Side-chain substitutions in a nanobody against a winged helix-turn-helix protein

The target is a winged helix-turn-helix domain-containing protein from Leuconostoc lactis: MRSTEVLHLSQKEYALLSIFIQHPQKVLTYAVLLRNIWGTHLLQGQNDTLRVTVAHLRRKIGTNAGQQYIGTDVGVGYRWLSPVIMHALLEQ

The starting binder is a nanobody (VHH) of 117 residues: QVQLQESGGGLVQPGGSLRLSCAASGSISDYDVLGWYRQAPGKQREPVAISLGPPILIYAEPVKGRFTISRDNAQNKVYLQMNSLKPEDTAVYYCWLNPYLTYENSWGQGTQVTVSS

Structure prediction before any mutation:
Amino acid sequence: MRSTEVLHLSQKEYALLSIFIQHPQKVLTYAVLLRNIWGTHLLQGQNDTLRVTVAHLRRKIGTNAGQQYIGTDVGVGYRWLSPVIMHALLEQ
Amino acid sequence: QVQLQESGGGLVQPGGSLRLSCAASGSISDYDVLGWYRQAPGKQREPVAISLGPPILIYAEPVKGRFTISRDNAQNKVYLQMNSLKPEDTAVYYCWLNPYLTYENSWGQGTQVTVSS
Repeated sequence: MRSTEVLHLSQKEYALLSIFIQHPQKVLTYAVLLRNIWGTHLLQGQNDTLRVTVAHLRRKIGTNAGQQYIGTDVGVGYRWLSPVIMHALLEQ
Repeated sequence: QVQLQESGGGLVQPGGSLRLSCAASGSISDYDVLGWYRQAPGKQREPVAISLGPPILIYAEPVKGRFTISRDNAQNKVYLQMNSLKPEDTAVYYCWLNPYLTYENSWGQGTQVTVSS
């Protein structure tokens, strides 16, 4: 029955997914994500909204063959992970 | 590098249906991320249907319930069934693929869909 599952994403979650898949493997900084998704300047103490939205998106989309889709670059931002990077490193 | 070719676009009246096809030159696996984007005149290219692997489907809000993405990995094809078409669906539709085992997205050339009364 569950060969296909249609996910419901909030507007912000969909926007995050959209920008990630258009820039695979590229680190997207907190500022870039906040500006592009929320259309606002980064405000003091307001990064929690991004963090929560990323956490929700991660939970909803799950993993691909045990690999996360979205990685955290601590202190910098997030990136769309491709299993091909991990696979390529392991091959040589 | 996988090559992608779209077909099935055209002119249709509001409320009509079209089925877009995308032929891939190489294998499509269940782990590939793929989908359909569209670009209306004067607008940015936007995703409308995304298939993650394992096959999880995600649709843009304006097309939910009207568009259905599917894939046929045996035939190396991706489809977009578009029902209940509206004038605001008028755009060039692009097939795209983020292969599980490569670094680069692949894009098709695009196929025009025009919905007008």

The site includes an extended stretch near the target's N-terminus (T4 to L9), a helical face bearing Y14, L17 and I21, and a hydrophobic patch formed by I61, Y69 and W80. The binder's CDR2 pairs its backbone with the extended stretch and lays side chains on the helix and the patch. CDR1 meets target N64, while CDR3 reaches the regions around target P24 and V84. Residues are numbered sequentially along each chain, not by an antibody scheme. Every structure and binding outcome here is a computed prediction, with no experimental measurement behind it.

The first variant carries L101→M in CDR3, where the leucine only grazes target V84. The resulting complex is likely tighter than that of the starting design, and this variant becomes the current lead. The methionine brushes target V84 and H87. Its flexible chain may settle more easily at the edge of the site, although such light contacts do not fully explain the gain.

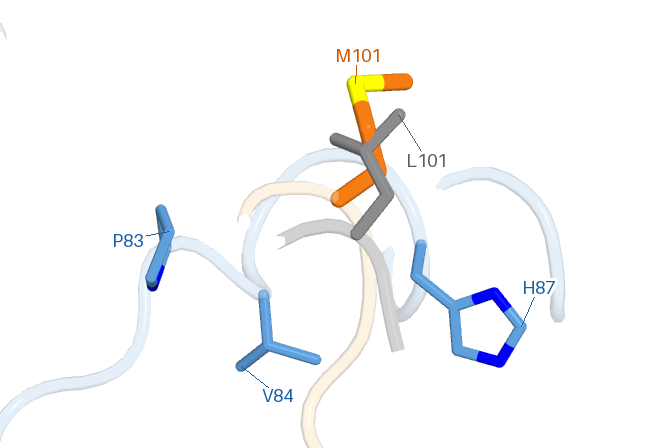
L101→M beside target P83, V84 and H87, with the old side chain in gray, the new one in orange and target residues in blue. Throughout, dashed lines are the polar contacts of just the one model drawn; the discussion ignores those that don't recur across predictions.

The substitution I58→T alters a CDR2 isoleucine that nestles among target L7, L9, Y14 and L17. With it, the binder is predicted to hold the target far less firmly than the current lead does, so I58 stays. No reliable bound arrangement emerges. Threonine is smaller and more polar, and probably underfills this hydrophobic cluster while burying a hydroxyl group in it.

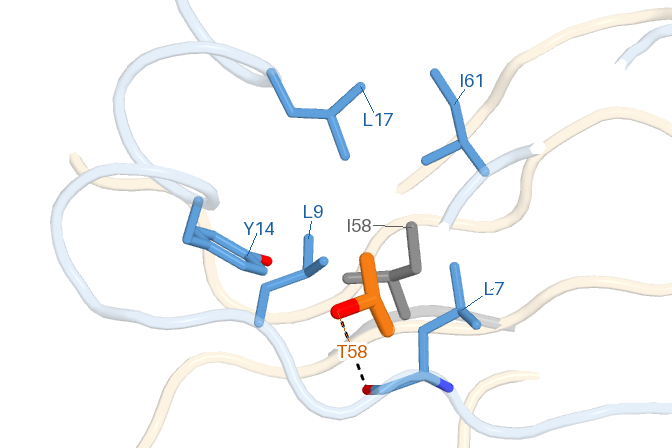
I58→T among target L7, L9, Y14, L17 and I61.

The next variant, M101→F, replaces the methionine that skims target V84 and H87. Put simply, it is expected to make the binder stick less tightly, and methionine is retained. The phenylalanine makes only a glancing contact with target I85. Since methionine outperforms both leucine and phenylalanine, an unbranched, flexible shape may matter more here than hydrophobic bulk.

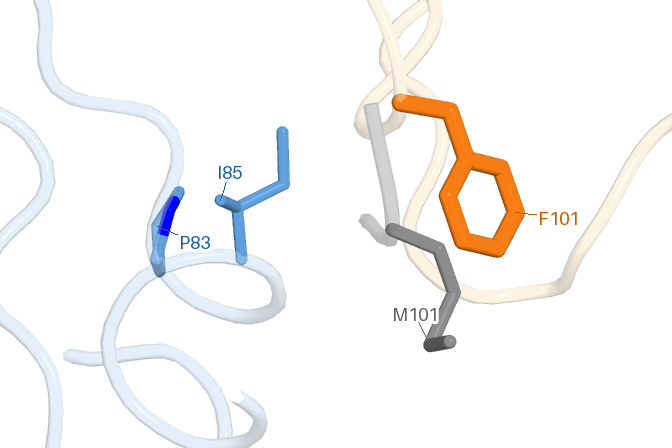
M101→F beside target P83 and I85.

Two CDR2 substitutions, L52→M and L57→W, come together. Binder L52 rests on target I61, Y69 and W80, while binder L57 lies against target T4 and V6 and pairs its backbone with E5 and L7. The pair is predicted to be strongly affinity-reducing and is dropped. The variant cannot be placed on the target with confidence. Methionine may fit the patch poorly, or tryptophan may crowd the paired backbones, but the two effects cannot be separated.

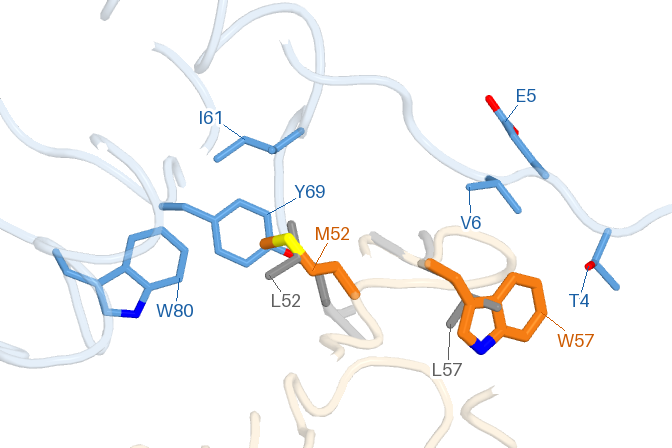
L52→M and L57→W with target T4, E5, V6, I61, Y69 and W80.

Another variant combines Y31→F in CDR1 with N105→G in CDR3. The tyrosine lies on target N64 and A65 and hydrogen-bonds to N64 through its backbone; the asparagine bonds to the backbone of target I21 and touches P24. With both changes, the modelled binder may well bind less avidly, and neither is kept. The phenylalanine retains only packing against target N64, and the glycine has no lasting contact. Lost hydrogen bonding at either position could account for the decline.

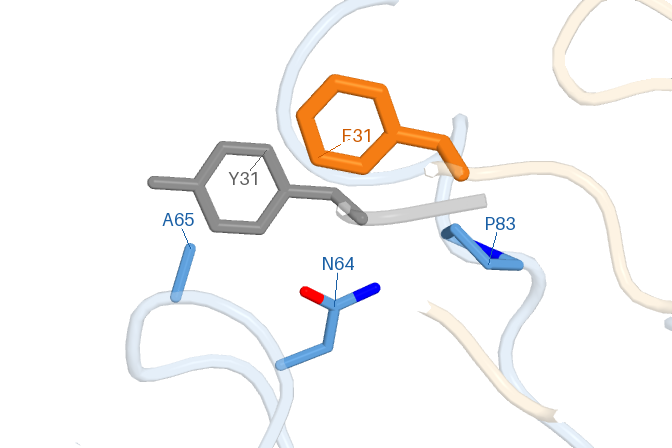
Y31→F beside target N64, A65 and P83.

The substitution L57→F changes the leucine that covers target T4 and V6 along the paired backbones. Carrying it, the binder is predicted to bind about as well as the current lead, which keeps its leucine. The phenylalanine preserves the backbone hydrogen bonds to target E5 and L7 but gives up the side-chain packing. This suggests that the position contributes mainly through its main chain.

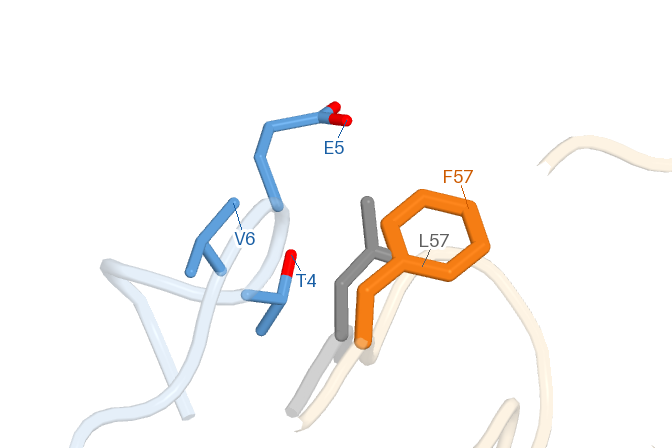
L57→F beside target T4, E5 and V6.

In CDR1, V33→L lengthens a valine that only just reaches target Y69. The complex is likely far looser than with the current lead, so valine remains. No dependable model of the bound state is obtained, and the valine's slight contact does not explain so large an effect. Leucine may crowd the interface or disturb the binder's own loops.

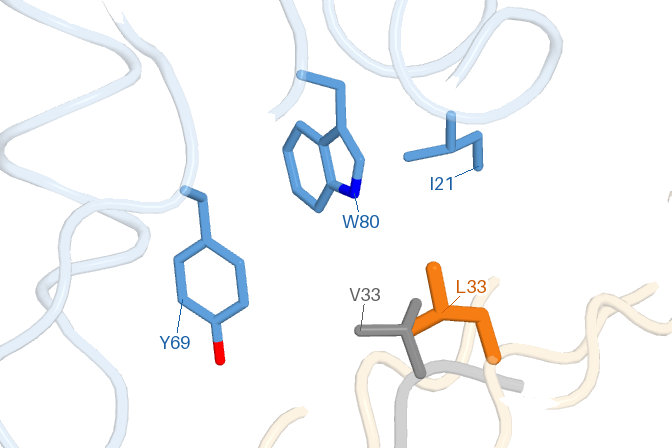
V33→L near target I21, Y69 and W80.

The variant Y59→M replaces a CDR2 tyrosine that leans on target V6. With this change, the binder is expected to hold the target less firmly, and the tyrosine stays. Methionine makes only faint contact with target V6 and Y14. The broad, rigid ring probably covers the target's valine better than a slender chain can.

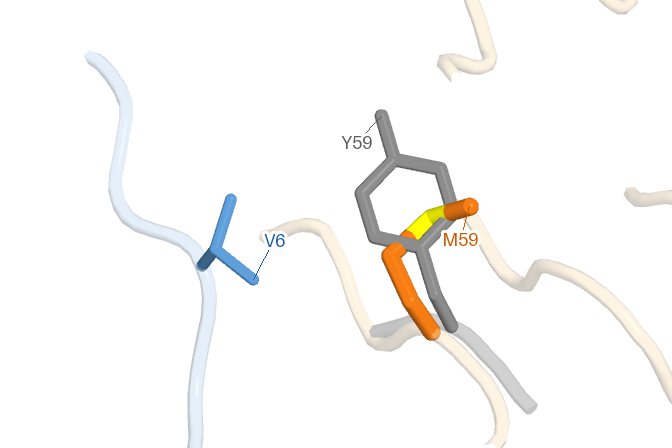
Y59→M beside target V6.

The substitution P99→R alters a CDR3 proline that has no persistent contact with the target. In short, the binder is predicted to stick much less tightly, and the change is discarded. Arginine finds no steady partner either, and binder N105 loses its hydrogen bond to the backbone of target I21. Proline restricts backbone rotation, so it may hold CDR3 in a shape that lets other residues reach the target.

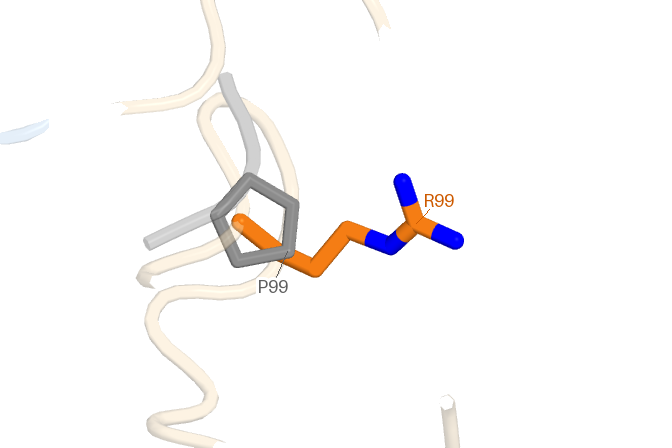
P99→R, with no target residue close enough to be drawn.

With L52→Q, an amide replaces the leucine seated on target I61, Y69 and W80. The prediction classes this as strongly affinity-reducing, so L52 is kept. No convincing bound position is found. A likely reason is that glutamine must shed water to enter this largely nonpolar patch and gains little in return.

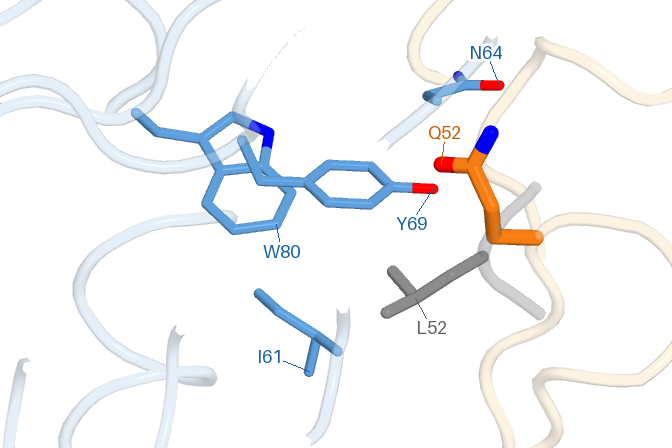
L52→Q, laid onto the earlier design's pose, with target I61, N64, Y69 and W80.

The variant I56→K changes a CDR2 isoleucine that, in the current lead, contacts target L7 and I61. With lysine, the modelled binder may well bind more avidly, and this variant becomes the current lead. The lysine still lies against target L7 and adds a hydrogen bond to the backbone of I61, while binder Y100 comes to rest on target N64. Lysine probably suits the position because its hydrocarbon stem preserves packing while its amino group reaches a backbone carbonyl.

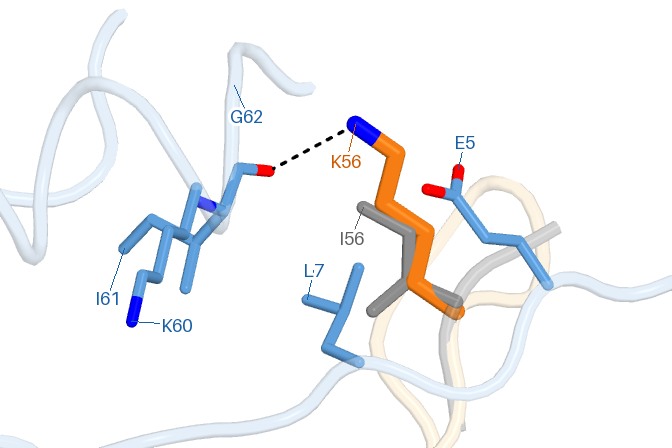
I56→K among target E5, L7, K60, I61 and G62.

Next, Y31→G is paired with G53→T. The tyrosine covers target N64 and A65 and bonds to N64 through its backbone, while the backbone of binder G53 bonds to target N64 and Y69. Carrying both, the binder is computed to bind much like the current lead, and neither is adopted. Binder G31 keeps the backbone bond but loses the packing, and T53 hydrogen-bonds to target N64 and Y69. Elsewhere, binder D30 gains a salt bridge to target R2, and binder P55 a backbone bond to target E5. Gains and losses may cancel, or each may matter little.

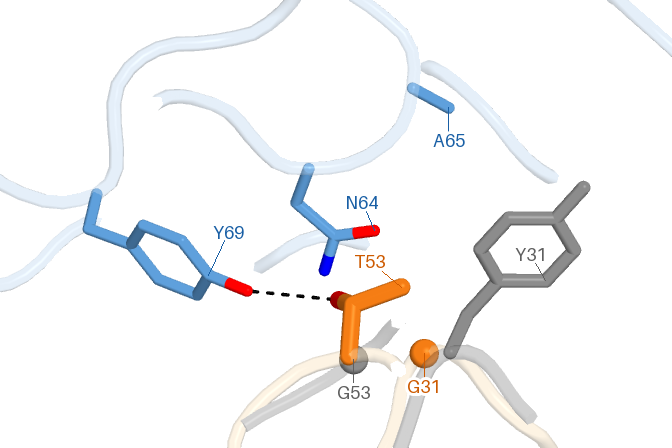
Y31→G and G53→T with target N64, A65 and Y69.

Another pair is P55→T in CDR2 and Y103→G in CDR3. In the current lead, the proline only brushes target T4 and E5, and the tyrosine rests on target Q25 and V84. The new complex is likely tighter, so both substitutions pass into the current lead. The threonine contacts target R2 and pairs its backbone with E5, while the glycine backbone bonds to target Q25. Binder Y100 gains a hydrogen bond to target Q67, although binder G53 loses its bond to target Y69. Removing a rigid proline and a bulky ring may let the loops settle better, but neither substitution can be credited alone.

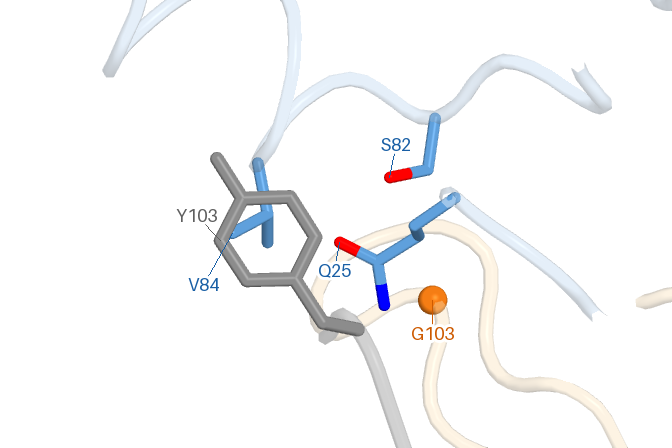
Y103→G beside target Q25, S82 and V84.

The substitution L52→I exchanges the leucine on target I61, Y69 and W80 for its isomer. With isoleucine, the binder is predicted to grip the target less firmly, and leucine stays. The new side chain touches target L17, I61 and Y69 but no longer W80, and binder Y100 loses its bond to target Q67. Branching closer to the backbone appears to redirect the side chain, so shape probably matters here as well as hydrophobicity.

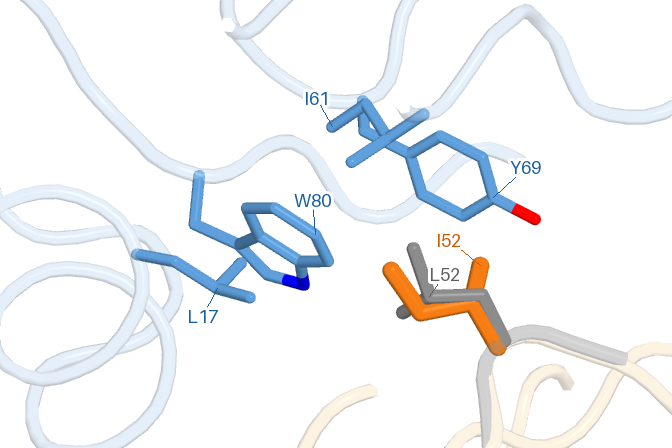
L52→I among target L17, I61, Y69 and W80.

The variant Y31→Q replaces the tyrosine that lies on target N64 and A65. Put simply, the binder is expected to stick about as before, and the current lead is unchanged. Glutamine reproduces both the packing and the backbone hydrogen bond to target N64, so an aromatic ring seems unnecessary. This tolerance hints that N105→G contributed to the earlier decline alongside Y31→F, though it does not prove it.

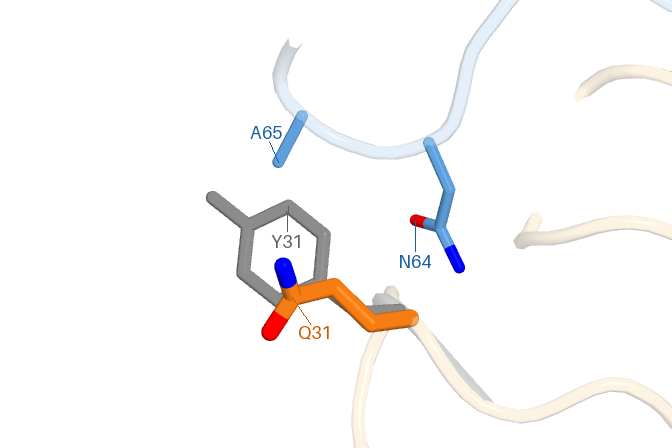
Y31→Q beside target N64 and A65.

In CDR3, W96→V is combined with G103→F. The tryptophan sits against target I21, and the glycine backbone bonds to target Q25. Together the substitutions are predicted to be strongly affinity-reducing, and neither is kept. The valine makes no stable contact, while the phenylalanine lies on target Q25 and I85 without the backbone bond. Binder Y100 trades its bond to target Q67 for a backbone bond to S82, and binder Y37 and N98 gain hydrogen bonds to the target's S18 backbone and W80, respectively. These additions evidently do not compensate. Uncovering target I21 and adding bulk at binder position 103 are both plausible causes.

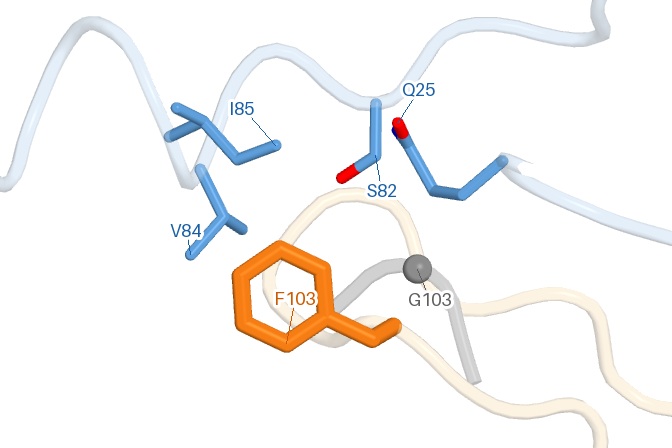
G103→F beside target Q25, S82, V84 and I85.

The best design overall carries P55→T, I56→K, L101→M and Y103→G. It is predicted to bind far better than the starting design, and its interface is modelled with confidence.

Its sequence is: QVQLQESGGGLVQPGGSLRLSCAASGSISDYDVLGWYRQAPGKQREPVAISLGPTKLIYAEPVKGRFTISRDNAQNKVYLQMNSLKPEDTAVYYCWLNPYMTGENSWGQGTQVTVSS

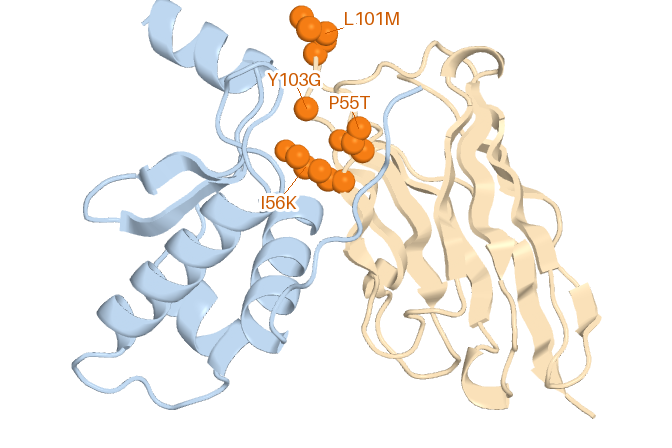
The whole final complex, with the target in pale blue, the binder in pale orange and the side chains that differ from the start as orange spheres.

For this target, the predictions favor a binder anchored by CDR2. Its backbone at positions 55 and 57 pairs with target E5 and L7, its I58 fills the cluster around target Y14 and L17, its L52 fits target I61, Y69 and W80, and its Y59 covers target V6. At binder position 56 they favor lysine, which offers both a nonpolar stem and a hydrogen-bonding tip. They also favor a flexible methionine at 101, and threonine at 55 together with glycine at 103. Binder W96 and N105, which both meet target I21, appear worth keeping, although each is tested only in a pair.

There is some latitude where the binder's backbone hydrogen bonds survive, as with glutamine at 31 or phenylalanine at 57. The predictions disfavor polar side chains at 52 and 58, altered branching at 52, methionine at 59 and phenylalanine at 101. They also warn against enlarging binder V33 or replacing P99 with arginine, since residues with little or no target contact may still support those that carry the interface.